How does a small protein hold on to a surface that is both oily and polar? The target, a VOC domain-containing protein from Actinomycetota, presents aromatic side chains beside a strand whose backbone needs hydrogen-bond partners. A binder has to fit both while keeping its own fold.

Target sequence: MILPVRDPAASAAFYQRLGFRLGRSAAGLATVSLNWFWLEFVVGEPIPSTAALAIRAGDLKSLVDEFLDAGMDAHLVGELGPTGPGRIGIRLVDPDGYQLELFNS

Starting 64-residue minibinder: SELMRRIEEAIDKGDEKEAIRLARELIEQGDNLPFYKKLQRKLGAKRFYKLMSHLGIEVRFYNQ

Predicted starting complex, target first:
């Protein structure tokens, strides 16, 4: 998935905190991956309404605590809790306004 | 690999349940990003995400 972002390196760093692995990194381009999924960040005007991402993650409480300890509470939308039937998660917003959910079911 | 070949074969036959079962097994073996990129090229992004969204990461496009 290709996402236009203001700063590809900053985007890659944000997703690495979520457990993504850094792939290629160059001026104006960065790639991160998690299992079968990858994101390619390219310099451009963000369009945060185009897609949503939900990722199964294990220890959601530890991740939320880490974000709070790092002063990244602005990236948390609401609190850890129900996000759907039989589903617990937390909504996040990345540096460019792209939204995602981390969940455990 | 044999697992990758069986995944492609299941996709070619339209056996979605078998493709998902085998892909879940491949994911447990670790990172295979070049193969997943190959699958996306084979299926196109829409079909690829529809298939792979069964496997721990869900992708939804808002503009339908």
């Amino acid at each position: 998935m290709i996402l236009p972002v203001r700063d590809p390196a900053a985007s890659a760093a944000f997703y690495q905190r979520l457990g993504f692995r850094l792939g290629r990194s160059a001026a104006g381009l960065a790639t991160v991956s998690l299992n079968w999924f990858w994101l390619e960040f390219v310099v451009g005007e963000p369009i945060p309404s185009t897609a949503a991402l939900a990722i199964r993650a294990g220890d959601l409480k530890s991740l939320v605590d880490e974000f709070l300890d790092a002063g990244m509470d602005a990236h948390l939308v609401g609190e850890l809790g129900p996000t759907g039937p039989g589903r617990i998660g937390i909504r996040l917003v990345d540096p460019d306004g792209y939204q995602l959910e981390l969940f455990n079911s | 690999s044999e697992l990758m070949r069986r995944i492609e074969e299941a996709i070619d036959k339209g056996d979605e349940k078998e493709a998902i079962r085998l892909a879940r097994e491949l994911i447990e073996q670790g990172d295979n990003l070049p193969f997943y990129k190959k699958l996306q090229r084979k299926l196109g992004a829409k079909r690829f995400y529809k298939l792979m969204s069964h496997l721990g990461i869900e992708v939804r496009f808002y503009n339908q």

All structures and binding effects here are computed predictions, not measurements.

The binder's helices gather around the target's W36 and W38, and its single strand pairs with the target's backbone near A52 and A54. Mutations always name binder residues. Each design is built on and compared with the reference, the best design so far, which is initially the starting sequence.

After L55F+R60N, how well does this binder bind?

Result: Probably far better, and this becomes the reference. Loop residue 55 keeps its backbone hydrogen bond to the target's W36, and strand residue 60 keeps its pairing with the target's A52. Elsewhere, the binder's E58 gains packing on the target's F103, while its F61 loses the target's M1. These small shifts neither explain so large a gain nor show which mutation supplies it.

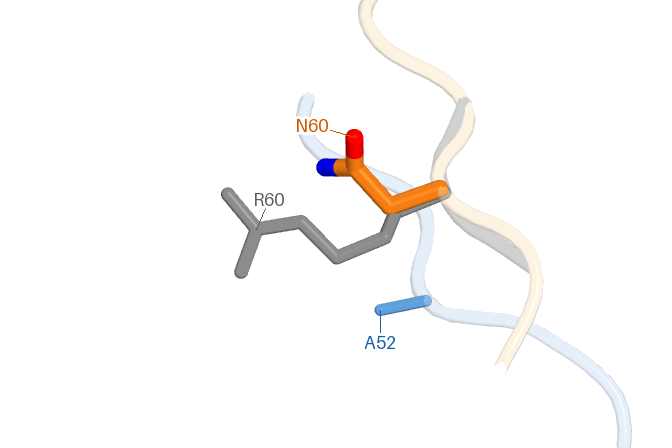
R60N beside the target's A52, with the old side chain gray, the new one orange and target residues blue. Each close-up shows one of several predicted models, with close polar atoms joined by dashes; the text goes by what most predictions agree on, which may be fewer bonds.

Is D31G+F48I a good idea or a bad idea for binding?

Result: A bad idea; predicted binding drops sharply, and no reliable complex emerges. In the reference, the binder's loop residue D31 forms a salt bridge with the target's R21, and helical F48 rests against the target's W36 and W38. Glycine removes the charge and isoleucine removes the flat ring, so either could be responsible.

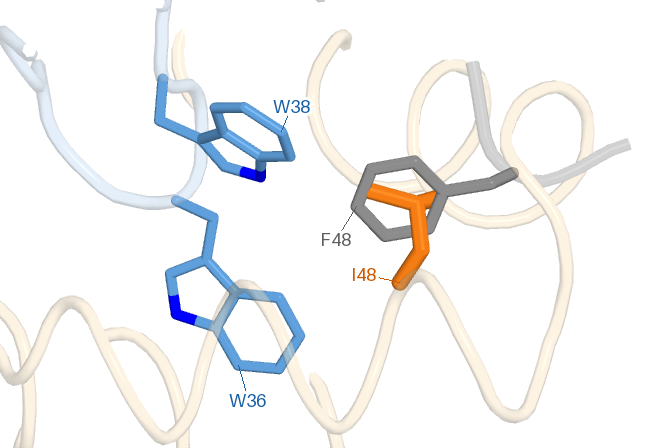
F48I with the target's W36 and W38.

Can I order A23L+Y62P without worrying about losing binding?

Result: Yes, binding is predicted to improve, and both mutations carry forward. Helical position 23 has no lasting target contact either way. Near the binder's end, Y62 lay along the target's S49 through A52 and bonded to the T50 backbone, whereas proline touches only A51. Lost contacts do not explain a gain; leucine may fill out the binder's core, or proline may steady its tail.

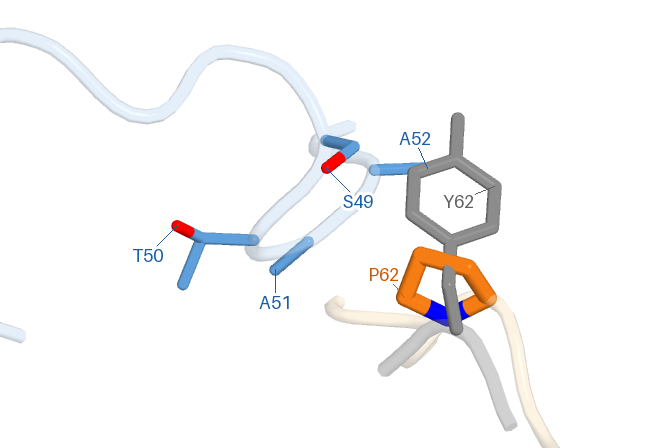
Y62P with the target's S49, T50, A51 and A52.

How well does the binder bind with L33F+N60L?

Result: Probably less well than the reference. Helical L33 touches the target's S33 and W38, and phenylalanine also reaches N35 and W36. Position 60 keeps its backbone pairing, but the binder's P62 leaves the target's A51. The ring may crowd its site, or leucine may be too oily for position 60. Touching more residues need not mean fitting better.

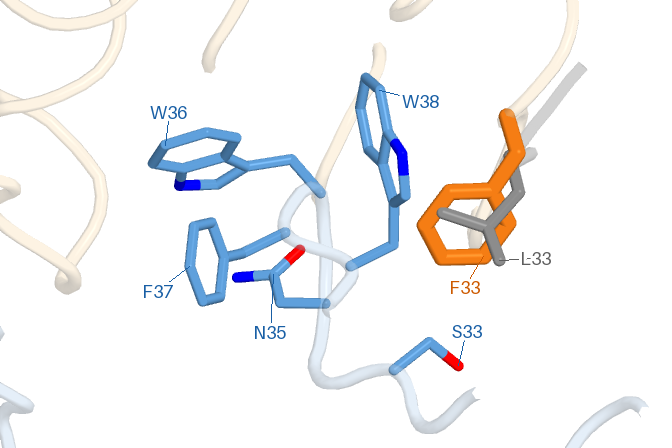
L33F with the target's S33 and N35 through W38.

What about D31E+N60Y: good or bad for binding?

Result: Neither, really. Predicted binding holds steady, and the reference stays. The longer glutamate keeps the salt bridge to the target's R21 and adds packing on R21 and N35. Tyrosine keeps the backbone bond to the target's A52 and leans on that residue too. Both preserve the existing polar links, which may matter more than the added surface.

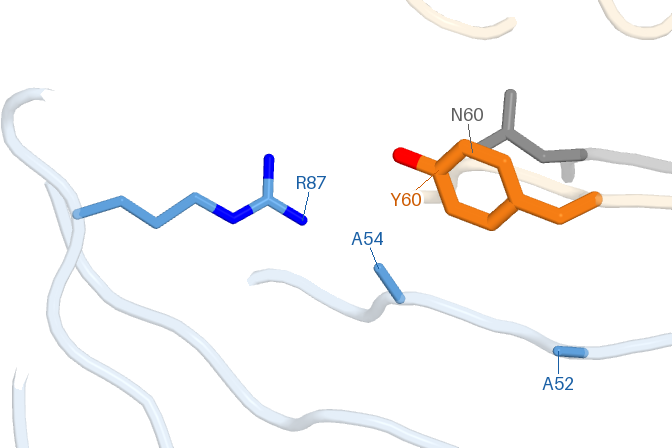
N60Y with the target's A52, A54 and R87.

Can I order K46R+F61L and keep the binding?

Result: Yes, binding should improve by this prediction, making a new reference. Helical position 46 stays positively charged and makes no steady contact with the target. In the tail, F61 packed on the target's A51, which leucine only grazes. The contacts offer no explanation for the improvement.

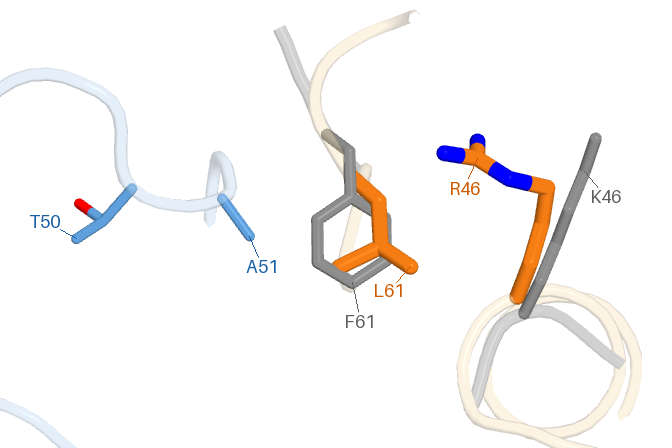
F61L and K46R, with the target's T50 and A51.

After F55P+G56E, how well does this binder bind?

Result: Probably far less well. The loop leading into the binder's strand loses its backbone bonds to the target's W36 and R56. The binder shifts, and its I57 leaves the target's L34, W36 and F37, although its E58 finds a salt bridge with the target's R56. Proline constrains the backbone and glutamate lacks glycine's freedom, so the loop may no longer turn as it needs to.

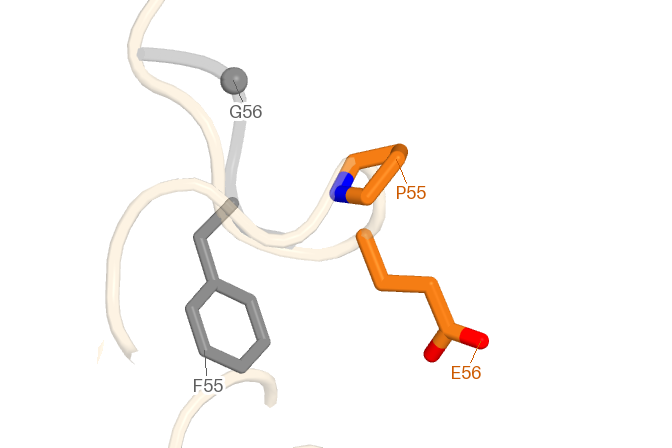
G56E and F55P, with the old binder laid onto the new pose and no target residue near enough to draw.

Is Y36N+F55N a good or a bad move for binding?

Result: A bad move; expected binding falls steeply, with no dependable pose. The binder's helical Y36 packed against the target's W36, and its F55 bonded to the same residue through the backbone. Asparagine could make that backbone bond in principle, but trading two rings for small polar groups probably weakens the tryptophan's oily surroundings or the binder's own core.

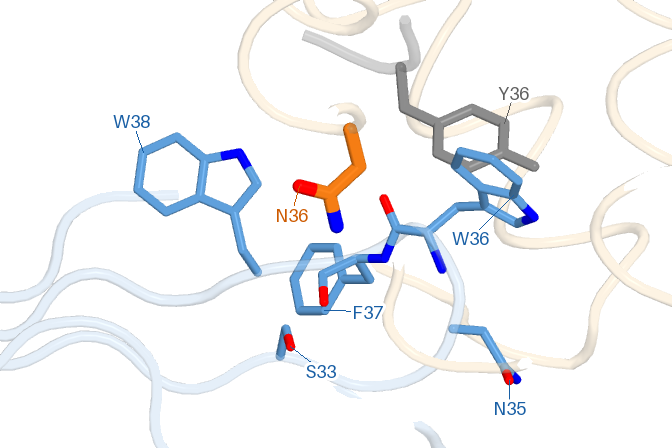
Y36N with the target's S33 and N35 through W38.

Is K37R+I57K safe to order, as far as binding goes?

Result: No, binding likely drops a long way, and the binder cannot be placed with confidence. Its helical K37 lay against the target's W38, something arginine could plausibly do too. Its strand residue I57 nestled among the target's L34, W36, F37 and I55. Putting a charge in that hydrophobic pocket is the likelier culprit, though the mutations are not tested apart.

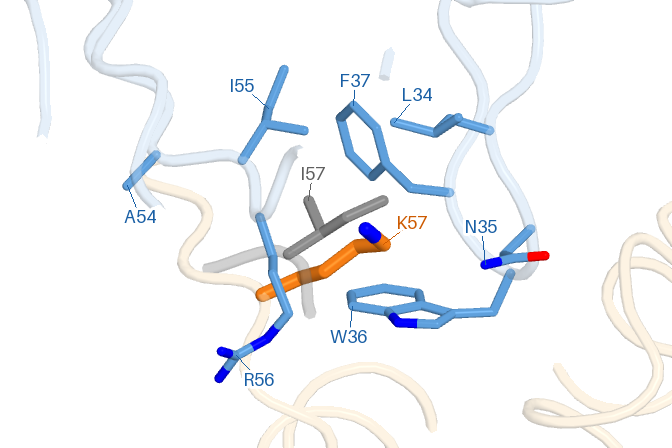
I57K with the target's L34 through F37 and A54 through R56.

With E58Y+N60Y, how well does the binder bind?

Result: Probably less well. Both strand positions keep their backbone pairing, and the tyrosines pack on the target's A52, A54 and F103. However, the salt bridge from the binder's E58 to the target's R87 disappears, as does the binder's P62 contact. Since N60Y was tolerated alongside D31E, suspicion falls on losing the glutamate.

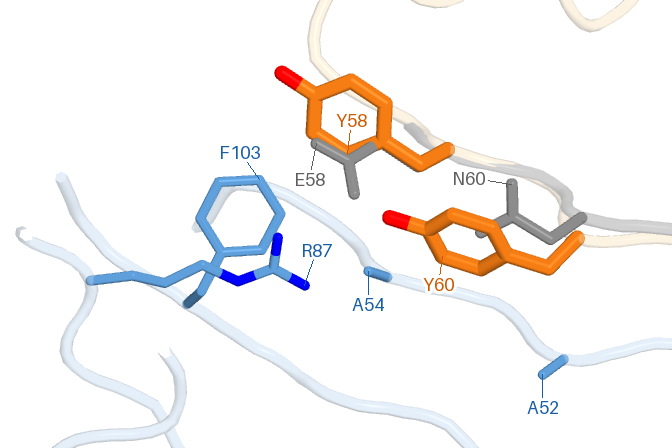
E58Y and N60Y with the target's A52, A54, R87 and F103.

Good idea or bad idea for binding: F55Y+I57V?

Result: Neither. Modelled binding is about the same, so the reference stands. Tyrosine keeps the backbone bond to the target's W36. Valine gives up the target's L34 but still meets W36, F37 and I55, while the binder's I27 gains contacts with the target's N35 and W36. A slightly smaller branched, oily residue seems acceptable in this pocket.

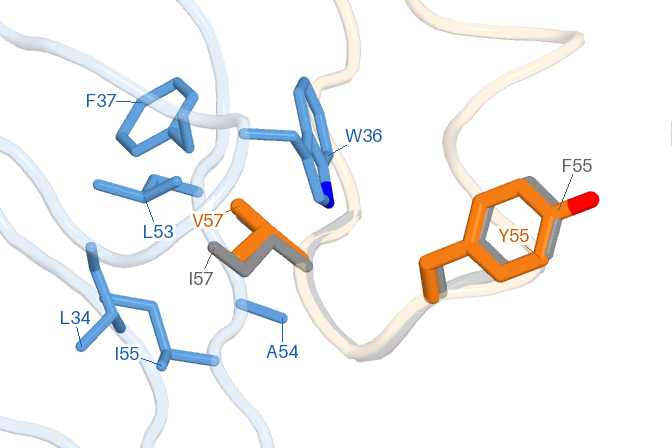
I57V and F55Y with the target's L34, W36, F37 and L53 through I55.

Can I order I57F+E58F without risking the binding?

Result: No, a large drop is predicted. F57 merely brushes the target's A54 and I55 instead of filling the pocket. F58 loses both the backbone pairing with the target's A54 and the salt bridge to R87, and the binder's F55 loses its bond to the target's W36. A ring at 57 may be too bulky to let the strand settle.

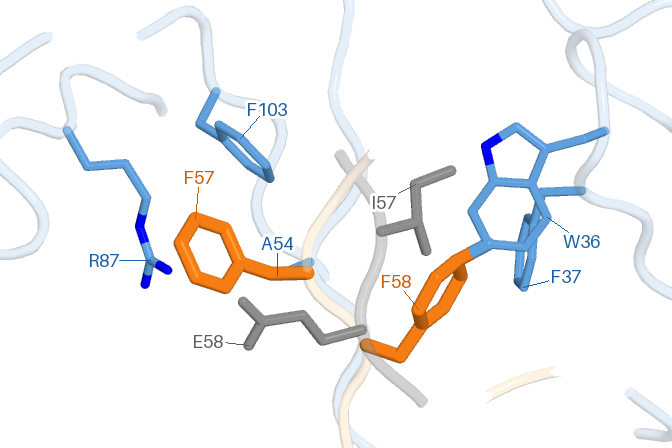
I57F and E58F, the old binder laid onto the new pose, with the target's W36, F37, A54, R87 and F103.

How well does this binder bind after F48M+E58D?

Result: Probably much less well, and no convincing pose is found. Both changes look mild, but methionine lacks the ring that met the target's W36 and W38. Aspartate keeps the charge yet is one carbon shorter, so it may fall short of the target's R87 and F103. Their shares of the loss cannot be separated.

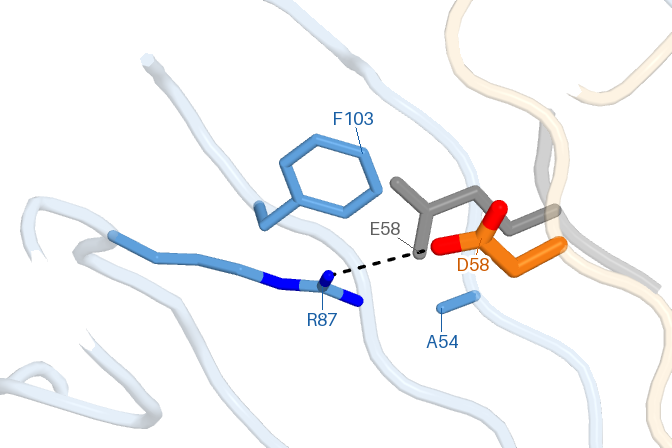
E58D with the target's A54, R87 and F103.

Is E58F+L61M a good idea or a bad one for binding?

Result: A bad one; computed binding falls heavily. With I57 in place, F58 retains the strand pairing and packs on the target's A54 and F103, but cannot form the salt bridge to R87. In the tail, the binder's M61 and P62 no longer touch the target's A51. As with tyrosine, a ring seems a poor exchange for glutamate, though the tail may contribute.

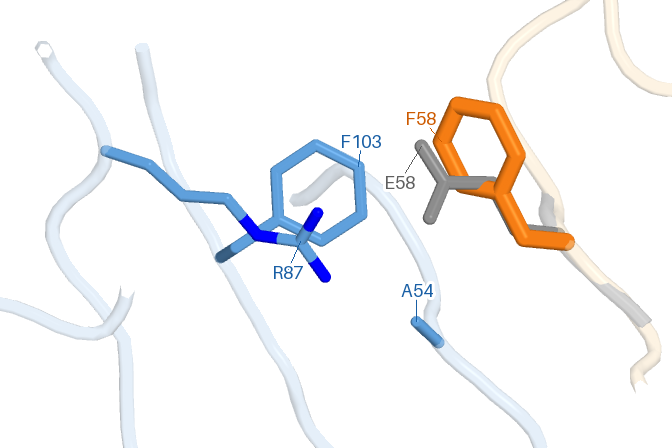
E58F with the target's A54, R87 and F103.

Can I order I27M+F48H without worrying about binding?

Result: No, predicted binding is far weaker. Helical I27 only skimmed the target's W36, whereas methionine packs on N35 and W36. Histidine still meets both target tryptophans and adds a hydrogen bond to the W36 backbone. Yet the binder's Y49 and F55 lose their contacts with that residue, and its L33 leaves the target's S33. A smaller, polar ring or the new methionine may unsettle the surrounding fit.

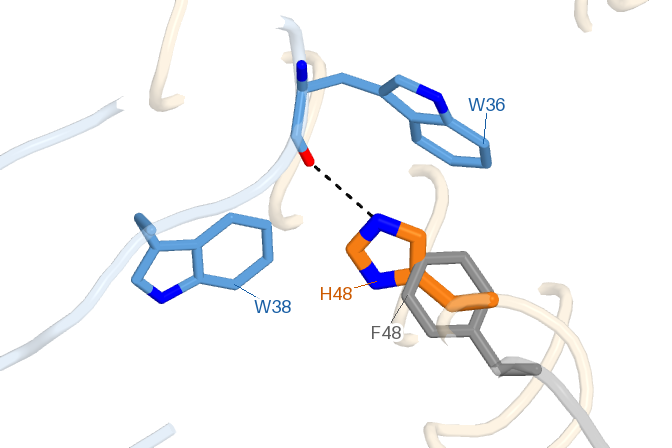
F48H with the target's W36 and W38.

After K37L+V59W, how well does this binder bind?

Result: Probably far worse, with no trustworthy complex. The binder's V59 fitted against the target's M1 and F37, where a much larger tryptophan could push the paired strands apart. Leucine also shortens the side chain that lay on the target's W38, so neither mutation can be blamed alone.

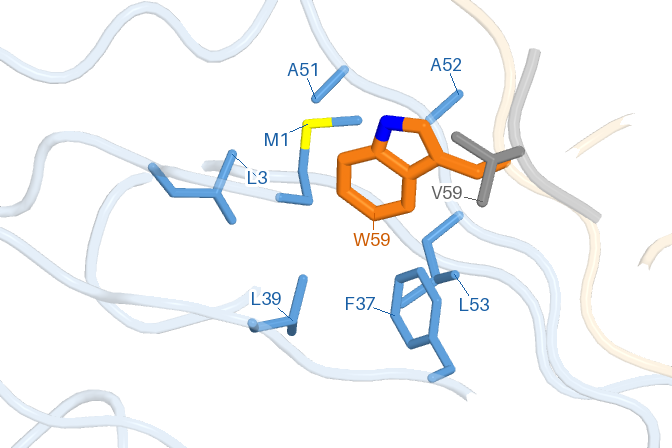
V59W with the target's M1, L3, F37, L39 and A51 through L53.

The best design overall is A23L+K46R+L55F+R60N+F61L+Y62P. It has a confidently modelled interface and is predicted to bind far better than the start.

Final sequence: SELMRRIEEAIDKGDEKEAIRLLRELIEQGDNLPFYKKLQRKLGARRFYKLMSHFGIEVNLPNQ

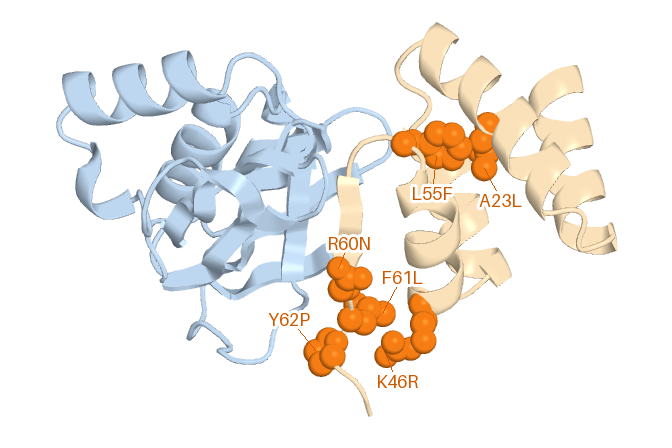
The final complex, with the target pale blue, the binder pale orange and side chains that differ from the start as orange spheres.

So what does this target want? The predictions favor a hydrophobic cradle for its W36 and W38, built from the binder's L33, Y36, F48, Y49 and M52 and the carbon chains of K37 and Q40. Phenylalanine looks the safest choice at binder position 48. The binder's loop does well with an aromatic residue at 55 and glycine at 56, both bonding through the backbone.

Along the binder's strand, the predictions favor isoleucine or valine at 57, a compact valine at 59, and glutamate at 58 to reach the target's R87. Position 60 pairs through its backbone and accepts asparagine or tyrosine, while the tail needs little contact. Because mutations come in pairs, single-residue lessons remain inferences. They advise against charge or bulk at 57, bulk at 59, proline at 55, and giving up the ring at 48 or the glutamate at 58 for extra contacts.